Designing an antibody Fv against an EVE domain-containing protein

A positively charged loop arginine, flanked by acidic residues on nearby strands, marks this site on the target, an EVE domain-containing protein from Alphaproteobacteria. The binder is an antibody Fv. All structures and binding effects described here are computed, not measured.

Target sequence: MTTRYWIGVASRDHVKAAESGGFCQFRHGRTAPIRRLSTGDGVVYYSPRERMGEGAYVRAFTAIGEIRSGTAYHAEQSACFDPWRRDVDYRSANDAPIAPLLGQLSFVRENPNWGLLMRQGFFEITQTDFDAIAKAMGKRPPSPAGGVE

Starting design: VH: EVQLQESGPSLVKPSQTLSLTCSVTGDSLNPVRMSWIRKFPGNKLEYMGYILKNGKTSYHPSLKSRISITRDTSKNQYYLQLNSVTTEDTATYYCASYSDAVWGAGTTVTVSS VL: DIVLTQSPATLSVTPGDSVSLSCRASQSIDKGLHWYQQKSHESPRLLIKYASKLVSGIPSRFSGSGSGTDFTLSINSVETEDFGMYFCQQDKSFPYTFGGGTKLEIK

Here is the predicted structure of the unmutated complex.
């Protein structure tokens, strides 16, 4: 009944593919994260890198939206990978580096090892944190060096 | 912020093709889902269809045989094409970015001989 | 197609009154219902997403509730700028559909 808010972690190239298709998937397509989502929940992706394992550092929030009505579904993405998904209404948004936000984000202040949360790939955040991230993502990047980590 | 503006002819003859353009401006230029909605005389609204960023479309079943929604990312434009129009297609046409809570101003199209 | 039935068709009130507008779906749409305001000569303006989520920039006197088939838009202490048409819209099942609207007018 109460709206919940979530961070998922994925490389930027994977986030942009999901955004372009209007869906989300988390923790390599596992069902457990997807089953926790309710219609209207906020979701935001954080991307450490451009590509998994070897891409340039990004260290920014790269997509944001709300979970659409409907149910979890199983999708064929490749011959050996059928992830679980939900559809998302993604907002028009800019990448927002996490570094300027670290002082505001309660999941950072309350968790000295917040990098461990990021390694889990999917975790719940407060509405206050979600709104701070959303505000940052609504602004145009201020300069050519916008990605601060 | 995103701003949307529809443009195209205000008068189209029956059996012709209605072609409309939605132009996107603002701080974030790539809405993930662009929708076309029309409002008939008498205040009835119809959701015509949408296009996703990856080019995937969904169309209202009653329009599917004659509607086309496309985009040109280099111009930040979205297009509606409705073939074989009749007087029943007279309406105000809107584009809308639903998740950004933005609608265009609308453009009124009359189908008349 | 999912039919949305709005009632009343017209609601006449004095500024300062509190009102509730109803939208009923022909089958369950979970929370996939959205509320719009449309004033004369303007485009629709989204007020509420997913039954109860207030859109940024919309006054807090607007609120939404409901799930399944019965939904309510409430306006606490109506202001003169609130008069106009109100539509509900569902996005649970394609084709997405709108209600017939409720006209909020000055008494």
């Amino acid at each position: 009944m109460t709206t919940r808010y979530w961070i998922g972690v994925a490389s930027r190239d994977h986030v942009k593919a999901a955004e372009s298709g209007g869906f989300c998937q988390f923790r390599h397509g596992r069902t457990a994260p997807i089953r926790r989502l309710s219609t209207g929940d906020g979701v935001v992706y954080y991307s450490p890198r451009e590509r998994m394992g070897e891409g340039a550092y990004v260290r920014a929030f790269t997509a944001i939206g709300e979970i659409r009505s409907g149910t979890a579904y199983h999708a064929e993405q490749s011959a050996c990978f059928d992830p679980w998904r939900r559809d998302v209404d993604y907002r028009s948004a800019n990448d927002a580096p996490i570094a300027p936000l670290l002082g505001q984000l309660s999941f950072v202040r309350e968790n000295p090892n917040w990098g461990l949360l990021m390694r889990q790939g999917f975790f719940e955040i407060t509405q206050t944190d979600f709104d701070a991230i959303a505000k940052a993502m609504g602004k145009r990047p201020p300069s050519p060096a916008g990605g601060v980590e | 912020e995103v701003q949307l503006q529809e443009s195209g002819p205000s008068l189209v003859k029956p059996s012709q093709t209605l072609s409309l353009t939605c132009s996107v401006t603002g701080d974030s230029l790539n809405p993930v889902r662009m929708s076309w909605i029309r409002k008939f005389p008498g205040n009835k609204l119809e959701y015509m269809g949408y296009i996703l960023k990856n080019g995937k479309t969904s169309y209202h079943p009653s329009l599917k045989s004659r509607i086309s929604i496309t985009r040109d990312t280099s111009k930040n434009q979205y297009y509606l094409q409705l073939n074989s129009v009749t007087t029943e297609d007279t309406a105000t046409y809107y584009c809308a970015s639903y998740s950004d809570a933005v609608w265009g101003a609308g453009t009124t199209v009359t189908v008349s001989s | 197609d999912i039919v949305l039935t709005q009632s009343p068709a017209t609601l006449s009130v004095t500024p300062g009154d509190s009102v509730s507008l109803s939208c009923r779906a022909s089958q369950s749409i979970d929370k996939g219902l959205h509320w719009y305001q449309q004033k004369s000569h303007e485009s629709p303006r989204l007020l509420i997403k997913y039954a109860s989520k207030l859109v940024s920039g919309i006054p807090s006197r607007f609120s939404g509730s409901g799930s399944g088939t019965d939904f309510t838009l409430s306006i606490n202490s109506v202001e003169t700028e609130d008069f106009g048409m109100y539509f509900c819209q569902q996005d649970k099942s394609f084709p997405y559909t709108f209600g017939g609207g409720t006209k909020l007018e000055i008494k």

Binder residues carry H: for the heavy chain or L: for the light chain, and residues without a prefix belong to the target. Numbering runs sequentially along each chain and follows no antibody scheme.

The arginine is Arg68, and its acidic neighbours are Glu66 and Asp89. At the start, the heavy chain covers Glu19, Ser20 and the stretch from Asp89 to Ser92, while the light chain lies mainly over Thr39, Gly40 and the region from Glu66 to Gly70. Each round makes an edit to the baseline, the best design so far.

Round 1. What is the expected binding outcome of H:V32A? Prediction: probably improved binding. In CDR-H1, H:Val32 rests against Glu19 and Tyr90. Alanine keeps only the Tyr90 contact, and the binder shifts on the target. Removing valine's branches may let the loop settle more comfortably. The edit joins the baseline.

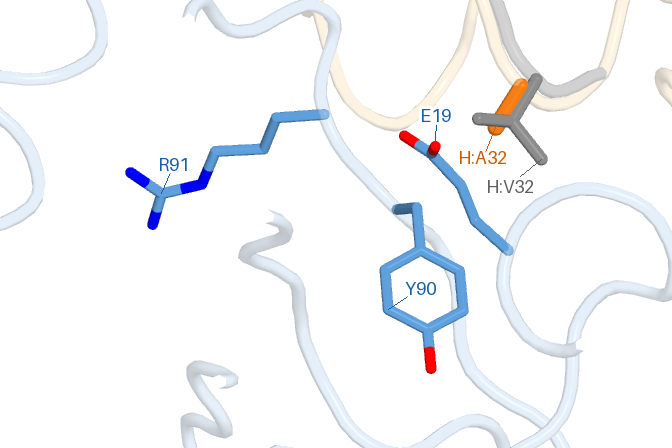
H:V32A beside Glu19, Tyr90 and Arg91, with the old side chain in gray, the new one in orange and target residues in blue. Throughout, dashed lines are the polar contacts of just the one model drawn; the text follows the consensus of the predictions, so the two can differ.

Round 2. Is H:N30T bad news for binding? Prediction: no, modelled binding rises. Asparagine and threonine alike only graze Ser92, but their CDR-H1 neighbours rearrange. H:Leu29 comes to lie against Ser92 and Ala93, while H:Ser28 gives up its Ser92 contact and a hydrogen bond to Asn94. H:Asp100 also loses touch with Arg91. The benefit may be indirect, with branched threonine favoring a loop shape that presents the leucine. This edit is kept.

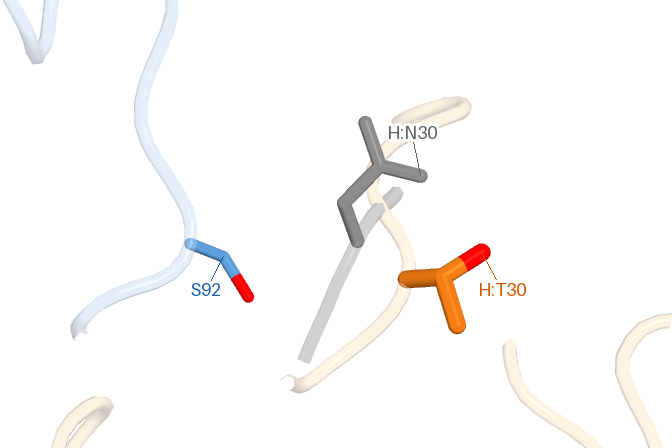
H:N30T next to target Ser92.

Round 3. Up, down or flat: how does H:R33Q affect binding? Prediction: sharply down. H:Arg33 in CDR-H1 forms a salt bridge with Asp89, despite sitting near the like charge of Arg68. Neutral glutamine loses the bridge and merely brushes Arg68. Contacts also change elsewhere, including a new hydrogen bond from L:Tyr50 to Asp89. The bridge seems worth much more than relief from the repulsion, and the baseline keeps arginine.

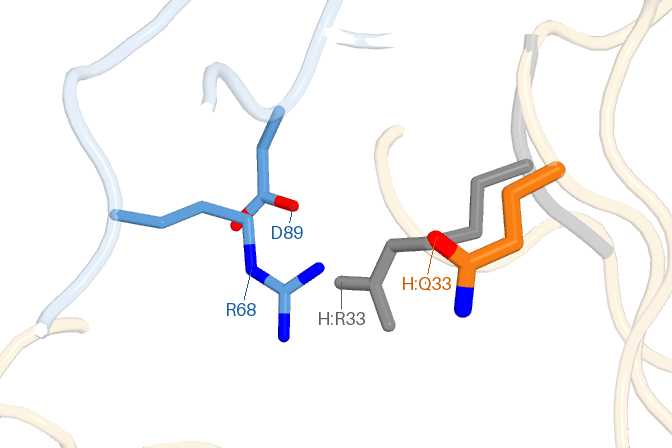
H:R33Q with target Arg68 and Asp89.

Round 4. Does H:S99A strengthen or weaken the complex? Prediction: it strengthens it. In CDR-H3, H:Ser99 hydrogen-bonds to the Tyr90 backbone and, through its own backbone, to Asp89. Alanine shows neither bond but still nestles against Asp89 and Arg91. A hydroxyl must shed water to enter an interface, and here its bonding may not repay that cost. Alanine is carried forward.

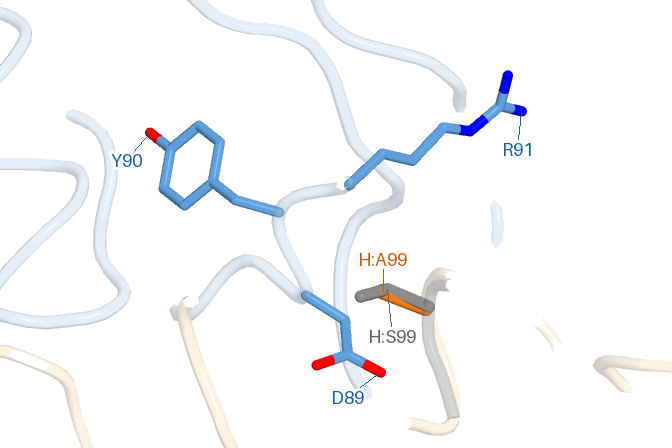
H:S99A alongside target Asp89, Tyr90 and Arg91.

Round 5. Which binds more strongly, L:D91W or the baseline? Prediction: the baseline, by a wide margin, so it stays. L:Asp91 in CDR-L3 hydrogen-bonds to Ser69, whereas tryptophan finds no lasting partner. The binder moves, breaking the salt bridge from H:Arg33 to Asp89 and separating L:Tyr50 from Arg68 and H:Leu52 from Gly21. The large indole probably cannot fit without disturbing the centre of the interface.

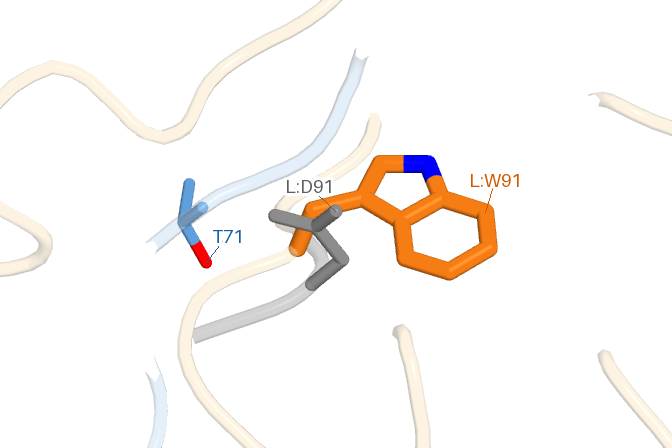
L:D91W near target Thr71, with the old binder laid onto the new pose.

Round 6. Would the H:D100N variant lose grip on the target? Prediction: yes, its grip would loosen greatly. H:Asp100 in CDR-H3 presses against Ser92 and hydrogen-bonds to its side chain and backbone. Asparagine retains the bonds but not the close fit, and L:Lys53 loses its packing against Thr3 and Gly40. The negative charge may matter, perhaps because Arg91 is nearby, though the contacts do not fully explain so large a drop. Aspartate stays.

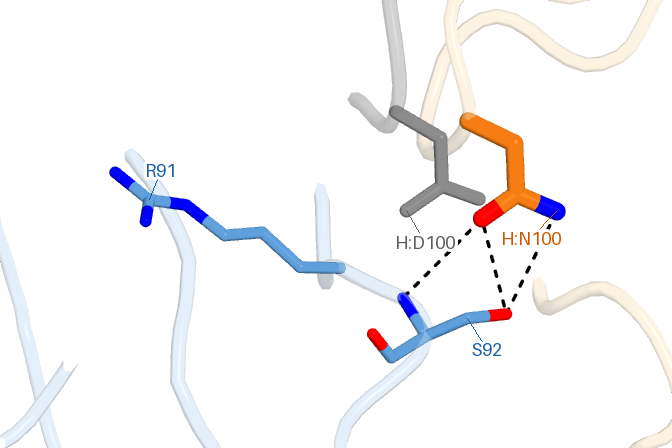
H:D100N with target Arg91 and Ser92.

Round 7. What binding outcome is expected from L:Y96D? Prediction: probably unchanged binding. L:Tyr96 in CDR-L3 hydrogen-bonds to Arg68. Aspartate has the complementary charge but makes no stable contact, presumably because it is too short. Either the tyrosine's bond contributes little, or changes elsewhere, such as L:Lys92 meeting Gly70, offset its loss. The baseline is unchanged.

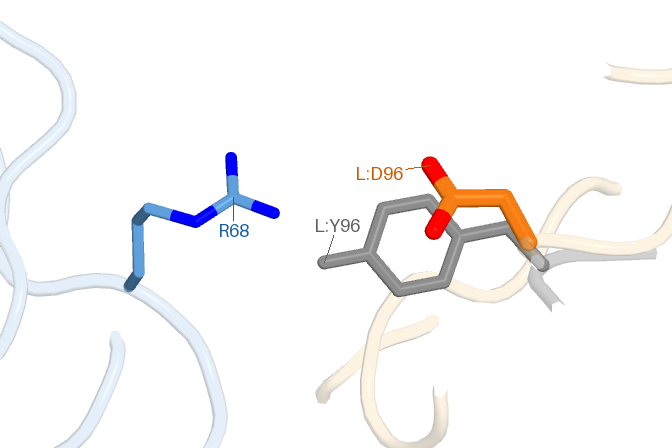
L:Y96D and target Arg68.

Round 8. Is L:Y50E bad news for binding? Prediction: yes, modelled binding suffers badly. The ring of L:Tyr50 in CDR-L2 spreads across Thr39, Gly40, Glu66 and Arg68. With glutamate, the binder cannot be placed reliably, so its new contacts are unknown. Losing a broad ring while bringing negative charge toward Glu66 is a plausible cause. The edit is dropped.

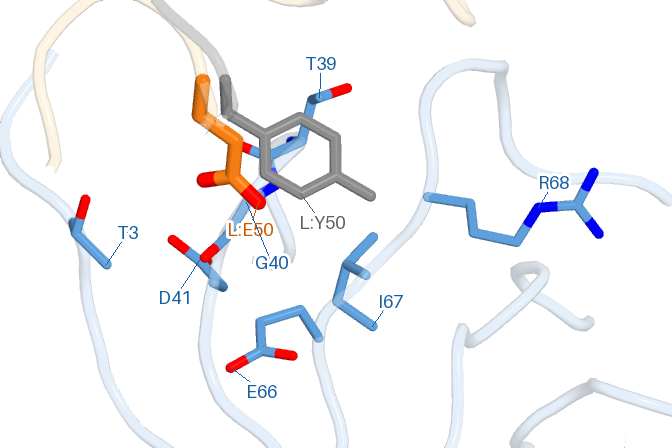
L:Y50E laid onto the earlier design's pose, among target residues including Thr39, Gly40, Glu66 and Arg68.

Round 9. Does binding go up, go down or stay flat with L:D30S? Prediction: far down. L:Asp30 in CDR-L1 only skims Thr39, and serine makes no persistent contact. Yet the pose shifts, H:Ala99 leaves Arg91, and H:Asp100 loses its hydrogen bonds to Ser92. The faint local contact does not explain this, although the aspartate may help set the loop's shape or the binder's orientation. It remains in the baseline.

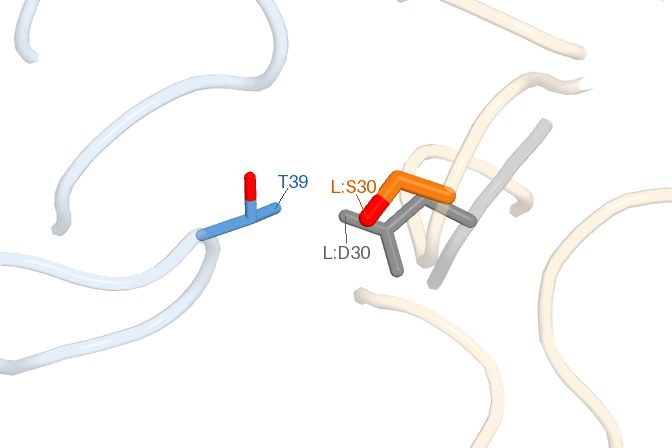
L:D30S beside target Thr39.

Round 10. Does H:Y98T strengthen or weaken the complex? Prediction: it does neither to any clear degree. H:Tyr98 in CDR-H3 makes glancing contact with Asp89, and threonine forms a hydrogen bond to it. That bond may only just repay the loss of the ring or of water around Asp89. The baseline keeps tyrosine.

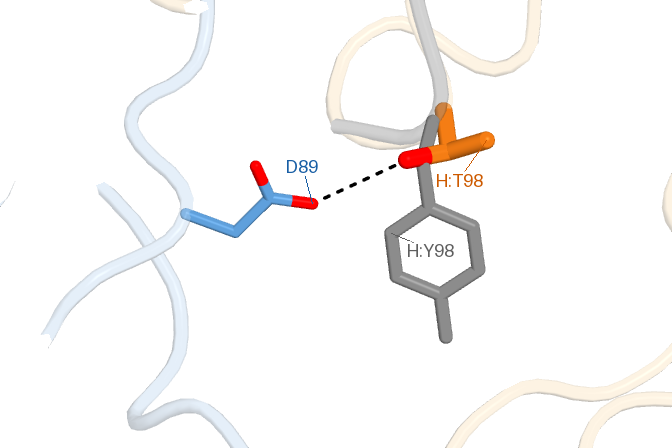
H:Y98T next to target Asp89.

Round 11. How does H:A99I rank against the baseline? Prediction: the baseline binds much more strongly and is retained. Isoleucine keeps alanine's contacts with Asp89 and Arg91 and adds Tyr90. Elsewhere, H:Leu52 parts from Gly21, and L:Asp91 ends up near the like charge of Asp89. Since alanine also outranks serine, this looks like a tight space that suits a small nonpolar group, where extra bulk strains the surrounding fit.

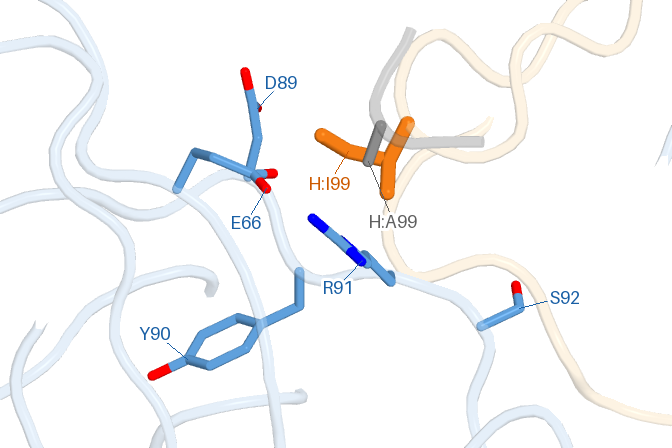
H:A99I with target Glu66 and the stretch from Asp89 to Ser92.

Round 12. If H:D100L were made, would it lose grip on the target? Prediction: yes, its grip would be far looser. The variant yields no trustworthy placement, but a leucine side chain cannot reproduce aspartate's hydrogen bonds to Ser92. Together with the asparagine result, this suggests that the position needs the carboxylate itself. The edit is set aside.

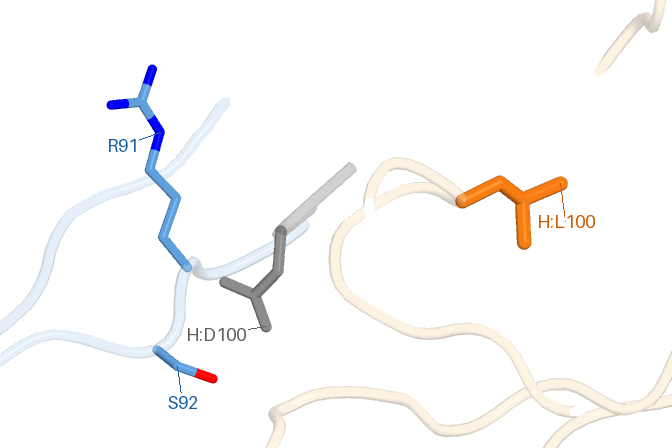
H:D100L superimposed on the earlier design's pose, with target Arg91 and Ser92.

Round 13. What is the expected effect of H:R33H? Prediction: probably much diminished binding. In this baseline, H:Arg33 lies along Arg68 as well as bridging to Asp89. Histidine holds on to neither, and a new backbone hydrogen bond between H:Lys53 and Ser20 does not rescue it. Like glutamine, the shorter, mostly neutral histidine seems to lack the necessary reach and charge. Arginine stays.

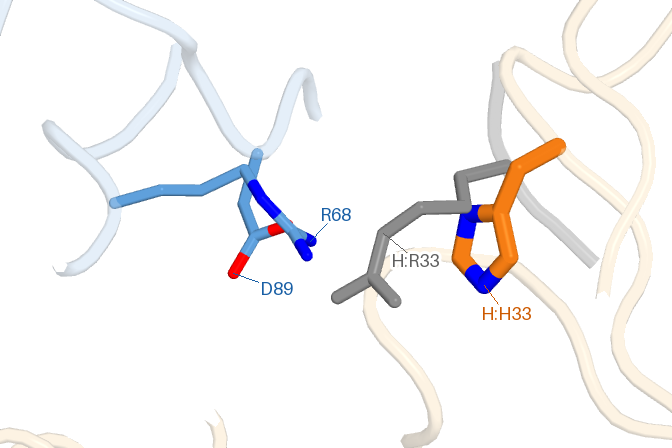
H:R33H near target Arg68 and Asp89.

Round 14. Is H:L52Y bad news for binding? Prediction: no, it is roughly neutral. H:Leu52 in CDR-H2 sits against Gly21. Tyrosine keeps that contact, extends to Gly22 and hydrogen-bonds to Arg68, while H:Lys53 gains a backbone hydrogen bond with Ser20. There appears to be room for a ring, and the contacts do not reveal why it brings no predicted gain. The baseline keeps leucine.

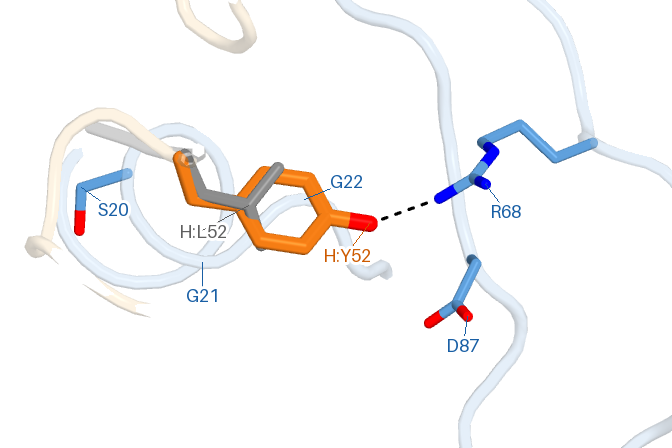
H:L52Y with target Ser20, Gly21, Gly22, Arg68 and Asp87.

Round 15. Up, down or flat: what does H:A32W do to binding? Prediction: steeply down. H:Ala32 fits against Tyr90, whereas the tryptophan variant has no dependable bound arrangement. Crowding is the likely cause, consistent with alanine outranking valine here. The edit is not kept.

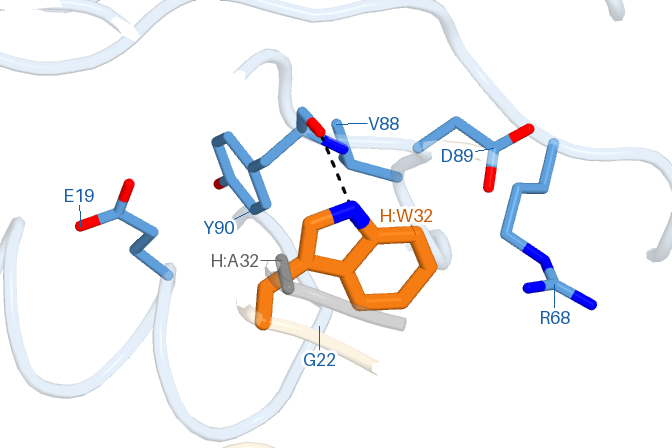
H:A32W among target residues including Glu19, Arg68, Asp89 and Tyr90.

Round 16. Does H:Y50R strengthen or weaken the complex? Prediction: it weakens it severely. This tyrosine, in CDR-H2, makes only marginal contact with Arg68, and with arginine in its place the binder's position is uncertain. Another positive charge near Arg68, which already has H:Arg33 beside it, may create too much repulsion. The baseline stands.

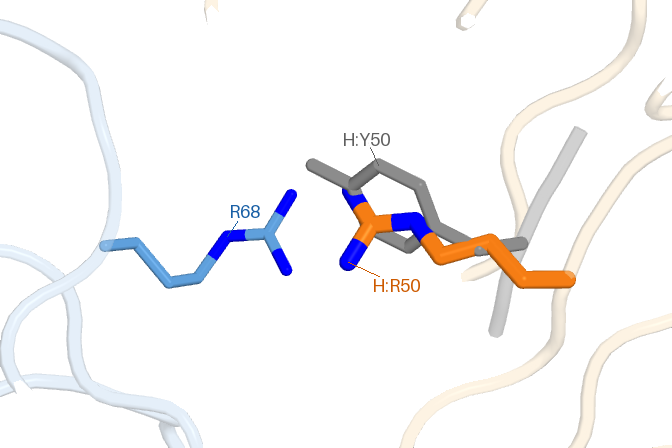
H:Y50R and target Arg68.

Round 17. Which holds the target more strongly, L:Y50N or the baseline? Prediction: the baseline, by far. Asparagine still meets Thr39 but gives up tyrosine's contacts with Gly40, Glu66 and Arg68. The binder shifts, and CDR-H3 loses its Arg91 contact and its hydrogen bonds to Ser92. Because a neutral replacement fares poorly as well as an acidic one, the missing ring is the likelier common cause. Tyrosine is retained.

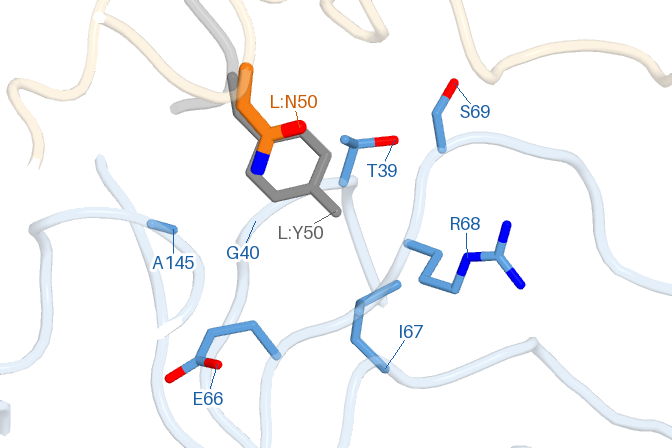
L:Y50N with target residues including Thr39, Gly40, Glu66 and Arg68.

The best design overall combines H:N30T/H:V32A/H:S99A. It is predicted to bind far better than the starting design, and its interface is modelled with confidence.

Final design: VH: EVQLQESGPSLVKPSQTLSLTCSVTGDSLTPARMSWIRKFPGNKLEYMGYILKNGKTSYHPSLKSRISITRDTSKNQYYLQLNSVTTEDTATYYCASYADAVWGAGTTVTVSS VL: DIVLTQSPATLSVTPGDSVSLSCRASQSIDKGLHWYQQKSHESPRLLIKYASKLVSGIPSRFSGSGSGTDFTLSINSVETEDFGMYFCQQDKSFPYTFGGGTKLEIK

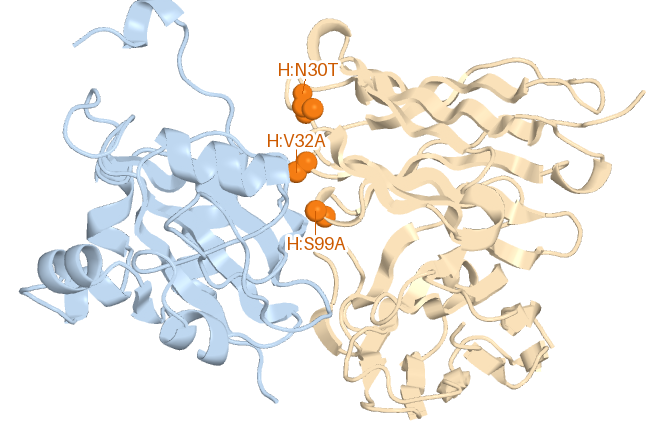
The whole final complex, with the target in pale blue, the binder in pale orange and the side chains changed by H:N30T/H:V32A/H:S99A as orange spheres.

For this target, the predictions favor an interface carried by a long positive side chain at H:Arg33 reaching Asp89, a carboxylate at H:Asp100 bonding to Ser92, and a broad aromatic ring at L:Tyr50 covering Thr39, Gly40, Glu66 and Arg68. They also favor keeping L:Asp91 beside Ser69, and keeping L:Asp30 despite its slight contact. Salt bridges from H:Lys53 to Glu19 and from L:Lys49 and L:Lys53 to Glu66 persist in the final model, although no edit tests them.

Around these anchors, the predicted gains come from modest side chains: H:Ala32 against Tyr90, H:Ala99 against Asp89 and Arg91, and H:Thr30, which may shape its loop. H:Leu52, H:Tyr98 and L:Tyr96 each tolerate the replacement tried, but added hydrogen bonds at the first two bring no computed advantage. The changes to avoid, by these predictions, are adding bulk at H:Ala32, H:Ala99 or L:Asp91, placing a positive charge at H:Tyr50, removing the ring of L:Tyr50, and neutralizing H:Arg33, H:Asp100 or L:Asp30.